Researcher: The target is a PRC-barrel domain-containing protein from Micrococcaceae.

Target sequence: MGSGEGTPIAYTALTKGTPVISRSGRRFGSVHRVVDDPAGNILHGIVVDTKEGHRFVGRDLILKMTTTQVQCSLSDDDVDVLPPVPRARRRFALRVPRRTAGTGL

Starting nanobody: QVQLVESGGGLVQAGDSLRLSCAASGRSFIFYDLGWFRQAPGKERERVASISPTGSRTDYADSVKGRFTISRDNAKRTLYLQMNTLKPEDTAVYYCAAENYYGDTYWGQGTQVTVSS

Here is the predicted structure of the unmutated complex.
């Protein structure tokens, strides 16, 4: 009998269809795709297939990624108001650009 | 969309501490990156500090590192800036800002901080 949580993985090993769960453990969707920096190794978030359509979960709201699931830092009420998939990004005032040798995490 | 209202500014002496608050209204507070900016007379608005949706990542302008602490309380929909060891150079109007995943930025109206020697 193994753990139901699986083994921690990097986002580059995350597969389409992996269950996505809220903080309480309630499944609210499955991974559709990752959104990362084109240069790789910088995760921005994931697109989740939900019953309401595709929704975006930003990197900061992802608590764990494992071989069996993605757990998010969202309450069940927060899940109900997940934003749609972001469009091409405009200039951001609050984010610090990563210019060298860093990760997006 | 979100509305932001700053409070806690005032006149203090060098070396004092001050805590700014930013109350947010509207839905989906947890999804915003948040930050504090400031603008002194004759200068451009500059970023002071920023904080990610869960608070797991913060960043500070070099001029305030070690003296200022940004934090957020998602249950109260409130952003804070604890400012310790204030200097006359910190005198400015301080603005709360929220940014969504589309790059839209929402601003408060500002609160004045004046630090006298």

Modeller: However plausible they seem, all the structures and binding effects here are computed, not measured.

Researcher: Numbering sequentially along each chain, what does S52G/P53Q in the binder's CDR2 do?

Modeller: Predicted affinity increases, and this becomes the reference, the best design so far, on which new replacements are made. Ser52 and Pro53 both rest against target Asp60, whereas Gly52 and Gln53 only graze the target. Binder positions 52, 54 and 56 lose hydrogen bonds to Asp60, while binder Tyr101 gains one to the backbone of target Gly58. These contacts do not readily explain the gain.

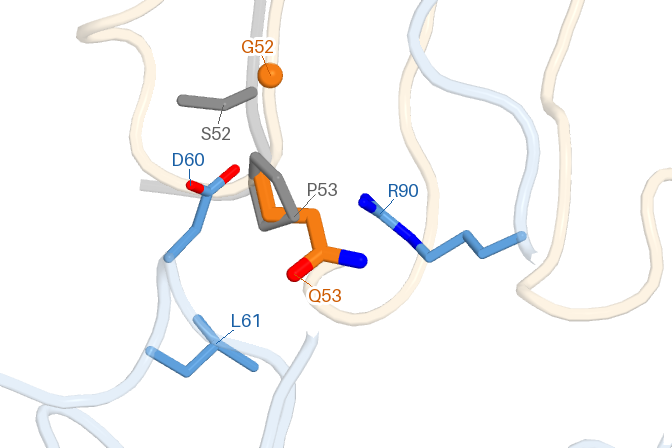
S52G/P53Q near target Asp60, Leu61 and Arg90, with old side chains gray, new ones orange and target residues blue. Only one of the repeated predictions is pictured each time, with dashes for its possible hydrogen bonds; the text follows the consensus of the predictions, so the two can differ.

Researcher: What about A97I/E99L/Y102I in CDR3?

Modeller: That is computed to be strongly unfavorable. The binder shifts, and its positions 97 and 99 trade target Leu94 for Leu105. Ile102 still meets target Pro86 but lacks the tyrosine's hydrogen bonds to the Pro84 and Val85 backbone. The new hydrophobic contacts apparently fail to compensate.

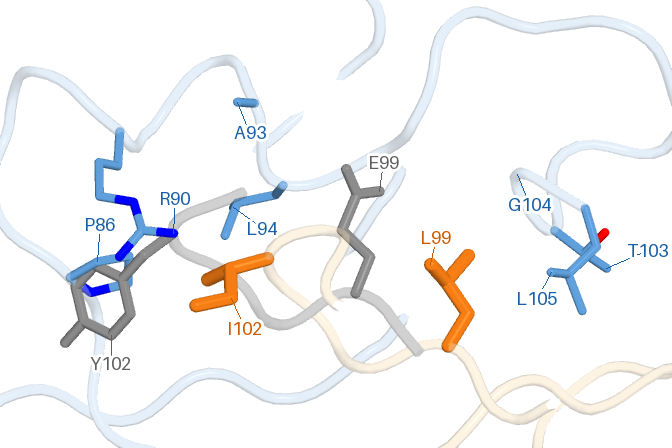
E99L/Y102I with target Pro86, Leu94 and Leu105.

Researcher: How does G52S/E99D fare?

Modeller: Predicted affinity decreases sharply. Binder Ser52, Thr54 and Ser56 regain hydrogen bonds to target Asp60, and the shorter Asp99 keeps target Leu94 while adding Val96. However, the pose moves, breaking binder Arg57's salt bridge to Asp60 and Tyr101's bond to target Gly58, losses that may outweigh the gains.

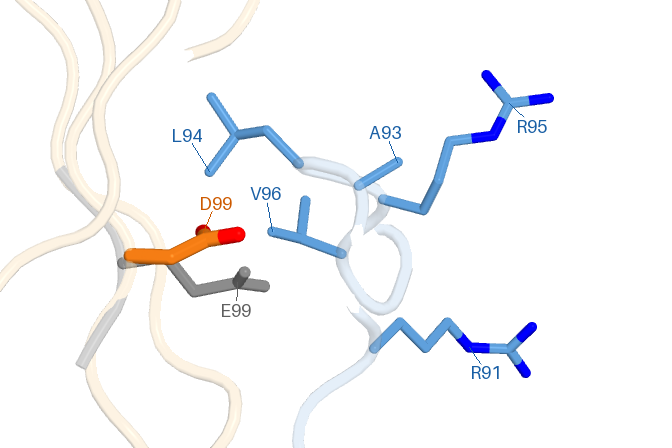
E99D beside target Ala93, Leu94 and Val96.

Researcher: And D33P/Y102F, in CDR1 and CDR3?

Modeller: The pair is computed to be unfavorable. Pro33 removes an acid close to target Asp60, but also its salt bridge with target Arg90. Phe102 loses the tyrosine's hydrogen bonds and adds contacts with target Val35, Val47 and Phe56. The nanobody sits in a different pose, so neither replacement is easy to judge.

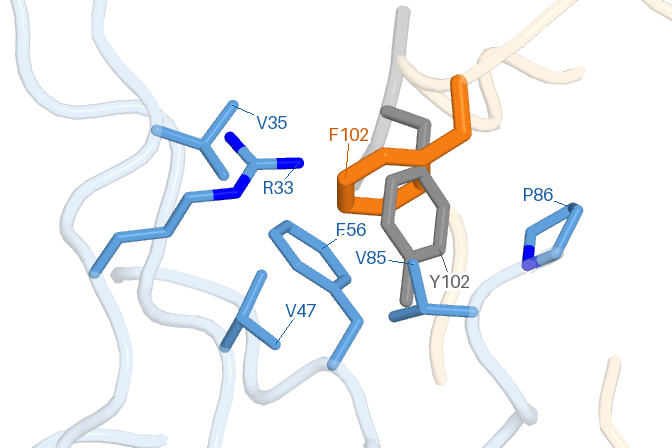
Y102F with target Val35, Val47, Phe56 and Pro86, the old binder overlaid on the new pose.

Researcher: What happens with F31P/Y101K?

Modeller: There is a large decrease in predicted affinity. In the reference, binder Phe31 lies against target Leu61, Leu74, Asp78, Val81, Leu82 and Pro83, while Tyr101 covers target Phe56, Gly58, Pro83, Pro86 and Arg90. The variant cannot be placed reliably, plausibly because two mostly nonpolar patches lose their aromatic partners at once.

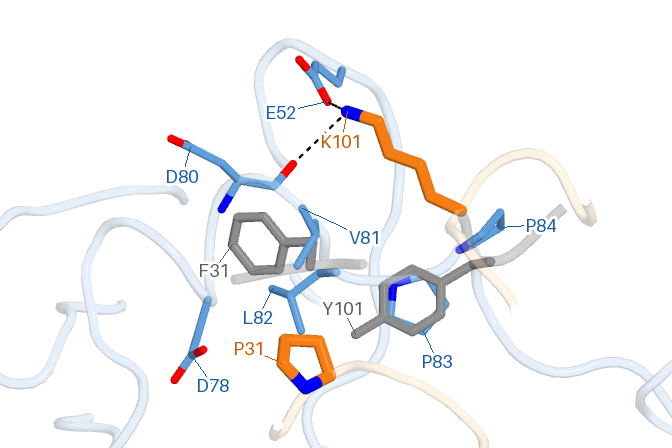
F31P/Y101K with target Asp78, Val81, Leu82 and Pro83.

Researcher: Suppose the only replacement is Q53P, restoring the starting proline.

Modeller: Predicted affinity decreases. Proline presses more closely on target Asp60 and Leu61 than glutamine does, and binder Asp33 gains a salt bridge to target Arg95. But in the shifted pose, binder Thr54 leaves Asp60 and Tyr101 loses its bond to target Gly58. The loop may be better served by glutamine's freer backbone.

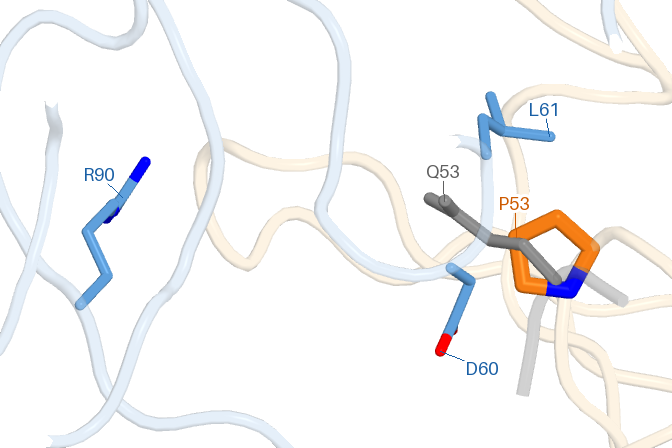
Q53P beside target Asp60, Leu61 and Arg90.

Researcher: What does Q53P/Y102N/G103N give?

Modeller: This round is also computed to be unfavorable. Pro53 again meets target Asp60 and Leu61. Asn102 hydrogen-bonds to the target backbone at Arg87 instead of Pro84 and Val85, and Asn103 adds only glancing contacts where glycine has no steady ones. Since Q53P is costly alone, the asparagines need not be at fault.

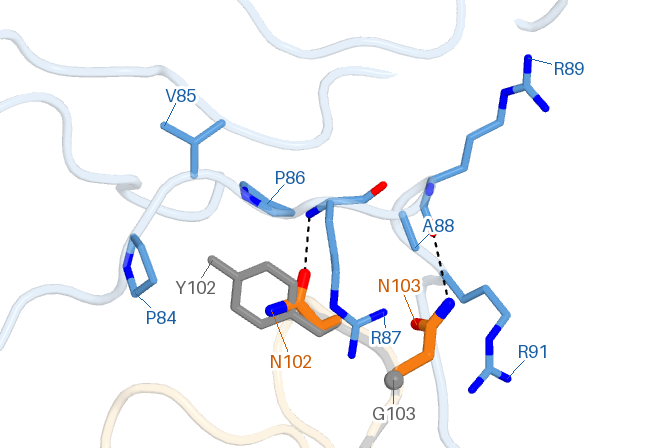
Y102N/G103N along target Pro86, Arg87, Ala88 and Arg89.

Researcher: Y101F removes just a hydroxyl from the binder. What follows?

Modeller: Predicted affinity decreases steeply. Phenylalanine retains target Phe56 and Pro86, but loses the hydrogen bond to Gly58 and the packing against Gly58, Pro83 and Arg90. The hydroxyl probably helps seat the ring across this surface.

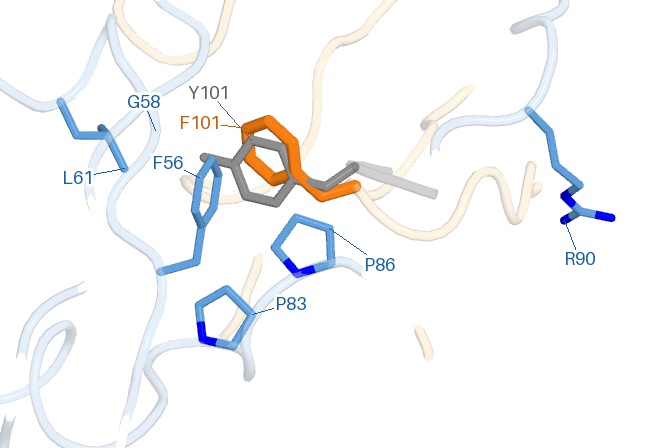
Y101F among target Phe56, Gly58, Pro83, Pro86 and Arg90.

Researcher: How about F31G/Y102L?

Modeller: It is computed to be highly unfavorable, and no dependable pose emerges. Glycine leaves no side chain to cover the target patch around Leu74 and Val81, and leucine's side chain cannot hydrogen-bond to the target backbone at Pro84 and Val85. Either loss could matter.

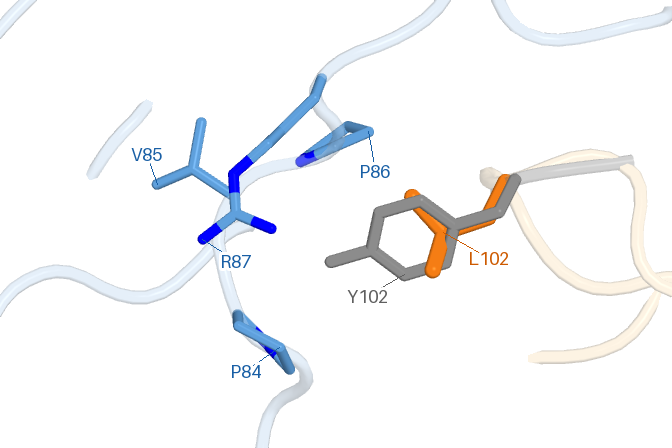
Y102L near target Pro84, Val85 and Pro86, the variant overlaid on the earlier design's pose.

Researcher: And L34M/T54Y?

Modeller: Predicted affinity decreases greatly. In the reference, binder Leu34 only brushes target Leu94, and Thr54 sits against target Asp60. Tyrosine might crowd that site, or methionine might disturb the nanobody's core, but the variant's placement is too uncertain for contacts to tell us.

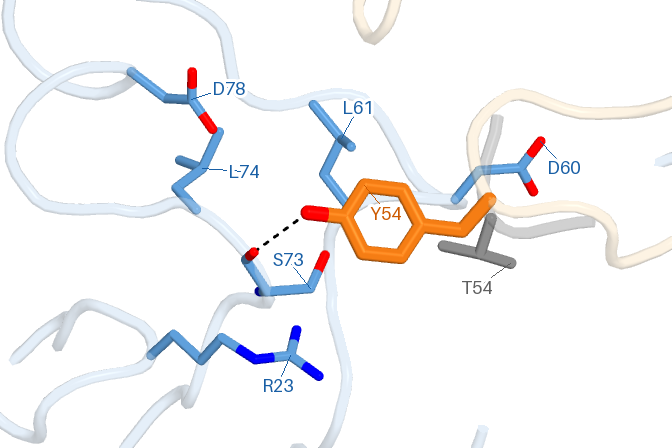
T54Y with target Asp60, Leu61 and Leu74.

Researcher: What does Y102D do by itself?

Modeller: It is computed to be favorable and joins the reference. Aspartate keeps contact with target Pro86 and exchanges hydrogen bonds to the Pro84 and Val85 backbone for one to the Arg87 backbone. Binder Phe37 gains target Ala93, although Tyr101 loses its bond to target Gly58. A small acid may suit this arginine-rich target loop, though Asp102 shows no salt bridge.

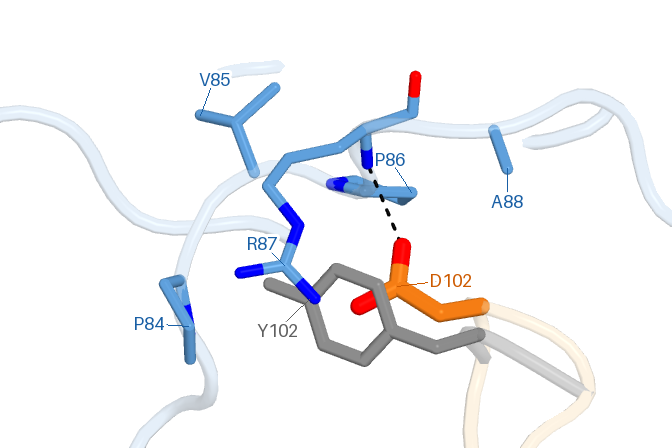
Y102D beside target Val85, Pro86 and Arg87.

Researcher: From there, what is the effect of T54S/R57S/D59N in CDR2?

Modeller: Predicted affinity decreases. Ser54 adds hydrogen bonds to target Asp60, and Asn59 adds one to the backbone of target Arg95. Replacing binder Arg57 removes a positive charge near target Arg59, but also a salt bridge to Asp60 and a bond to the backbone of target Pro97. The short serine hardly reaches these partners, which may be the greater cost.

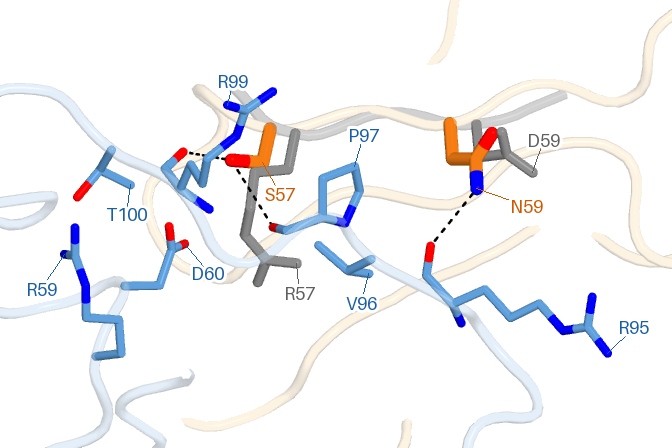
R57S/D59N with target Arg59, Asp60, Arg95 and Pro97.

Researcher: Where does T58Q/Y101T come out?

Modeller: It is computed to be very unfavorable. Binder position 58 only skims target Pro97 with either residue. Thr101 keeps target Phe56 but loses Gly58, Pro83 and Pro86, so the missing ring is the likelier cause.

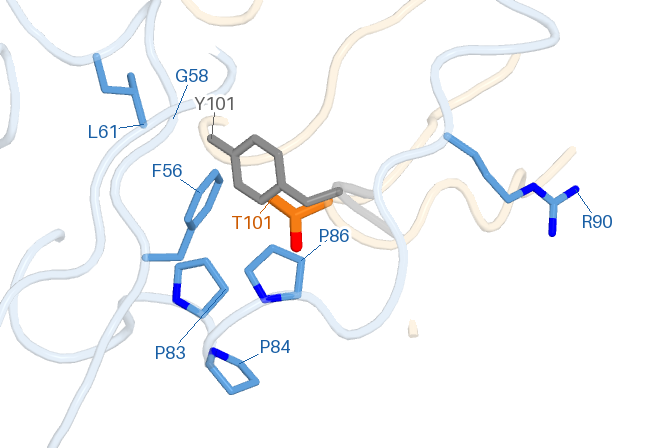
Y101T with target Phe56, Gly58, Pro83 and Pro86.

Researcher: What about F31D/S50V?

Modeller: Predicted affinity decreases by a wide margin, and the binding pose is unresolved. Aspartate would bring a charge to the largely hydrophobic site of binder Phe31, close to target Asp78. Valine lacks the hydroxyl with which binder Ser50 can bond to the backbone of target Leu94. Both are plausible penalties.

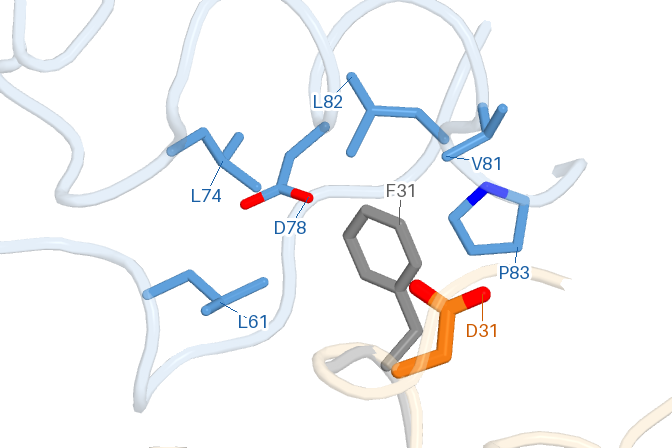
F31D with target Leu61, Leu74, Asp78 and Val81.

Researcher: How does Y101F behave now that the binder has Asp102?

Modeller: It is again computed to be unfavorable, though less severely. The ring holds target Phe56, Gly58 and Pro86 but loses Pro83. Tyrosine has no hydrogen bond to Gly58 in this reference, so that bond cannot be its whole advantage; how the ring sits may matter too.

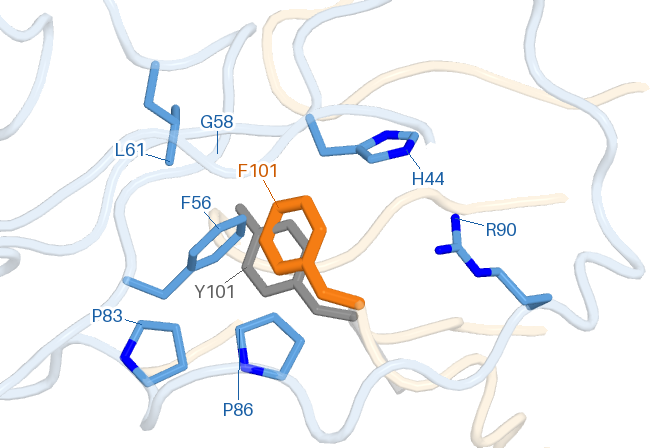
Y101F near target Phe56, Gly58, Pro83 and Pro86.

Researcher: And F31H/D33A/G52S?

Modeller: Predicted affinity increases, and all three enter the reference. His31 keeps most of phenylalanine's packing, giving up target Leu61 and adding a hydrogen bond to the Asp78 backbone. Ala33 removes a negative charge near target Asp60, to which Ser52 now hydrogen-bonds. Binder Arg27 also gains a salt bridge to target Asp80, and Ile30 settles against target Leu74 and Asp78. Better polar matching may explain the gain, but no single replacement can be credited.

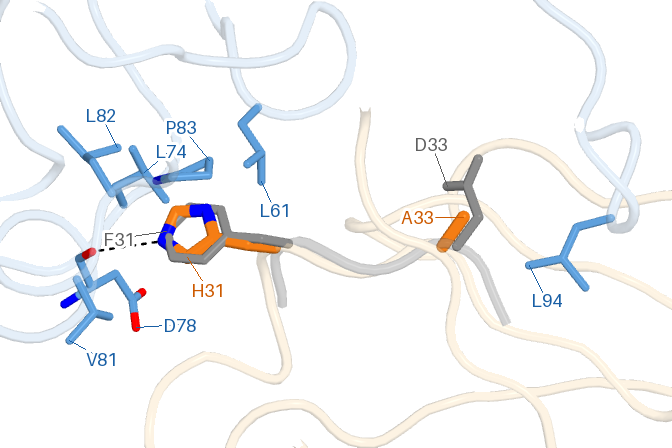
F31H/D33A with target Leu74, Asp78, Val81 and Leu94.

Researcher: What does Q53K do to that reference?

Modeller: It is computed to be strongly unfavorable. Binder Gln53 now lies against target Leu61 and bonds through its own backbone to target Asp60. Lysine yields no trustworthy pose, so the cause is unclear; perhaps its charge is poorly accommodated against the leucine, despite the acid nearby.

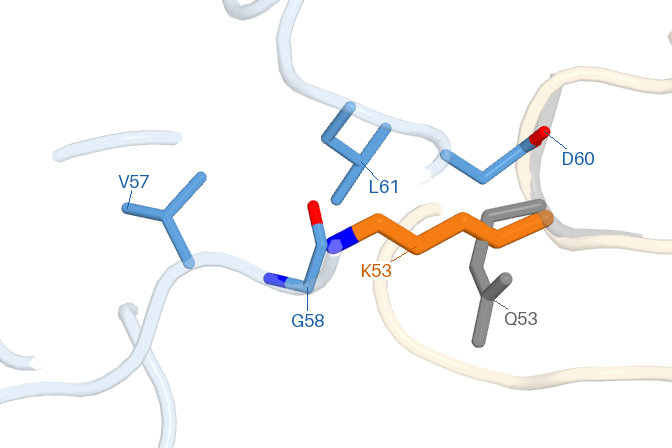
Q53K near target Asp60 and Leu61, the variant overlaid on the earlier design's pose.

Researcher: How does H31F/Y101F compare?

Modeller: Predicted affinity decreases sharply. Phe31 recovers target Leu61 but forfeits the bond to the Asp78 backbone, while Phe101 loses target Pro86. Y101F is costly alone in earlier rounds, so this does not establish that histidine beats phenylalanine at binder position 31.

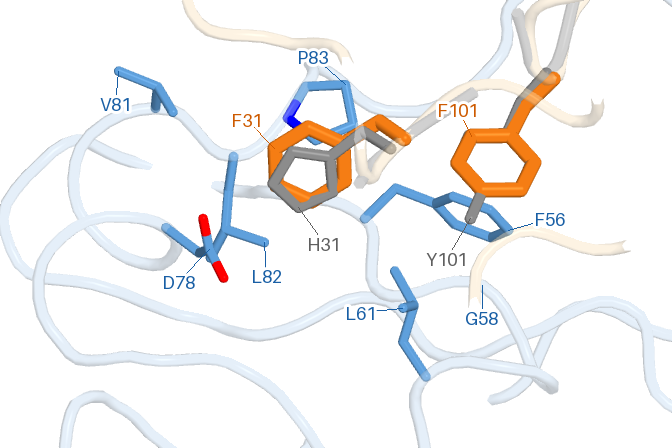
H31F/Y101F with target Phe56, Leu61, Asp78 and Pro83.

Researcher: Which design is best overall?

Modeller: The one carrying F31H/D33A/P53Q/Y102D, with position 52 back at its original serine. Its predicted affinity increases greatly over the start, and its interface is modelled with confidence.

Final sequence: QVQLVESGGGLVQAGDSLRLSCAASGRSFIHYALGWFRQAPGKERERVASISQTGSRTDYADSVKGRFTISRDNAKRTLYLQMNTLKPEDTAVYYCAAENYDGDTYWGQGTQVTVSS

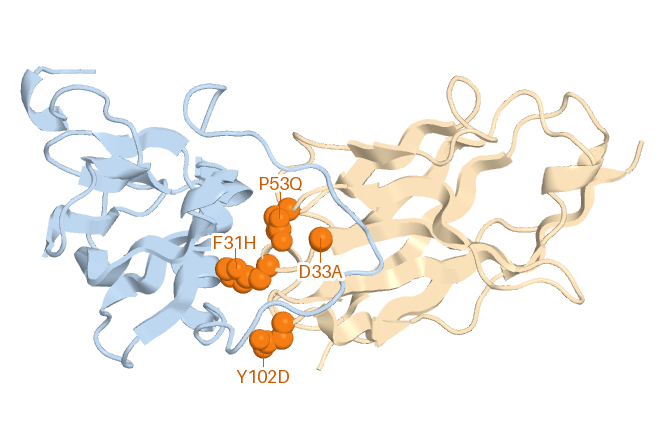
The whole final complex, with the target pale blue, the binder pale orange and side chains that differ from the start as orange spheres.

Researcher: So what does this target want from a binder?

Modeller: The predictions favor two rings on the binder: histidine or phenylalanine at 31, against target Leu74, Val81, Leu82 and Pro83, and tyrosine at 101, across target Phe56, Gly58, Pro83 and Pro86. At binder position 102 they prefer aspartate, which reaches the backbone of target Arg87.

Around target Asp60, the favored design supplies hydrogen bonds from Ser52, Thr54, Ser56 and the backbone of Gln53, a salt bridge from Arg57, and a neutral alanine in place of the acid at 33. Binder Phe37, Ser50 and Glu99 hold the target segment around Leu94, though none is tested alone.

The clearest things to avoid in the binder, by these predictions, are phenylalanine at 101 and proline or lysine at 53. Combined replacements also argue against removing either ring or the arginine at 57.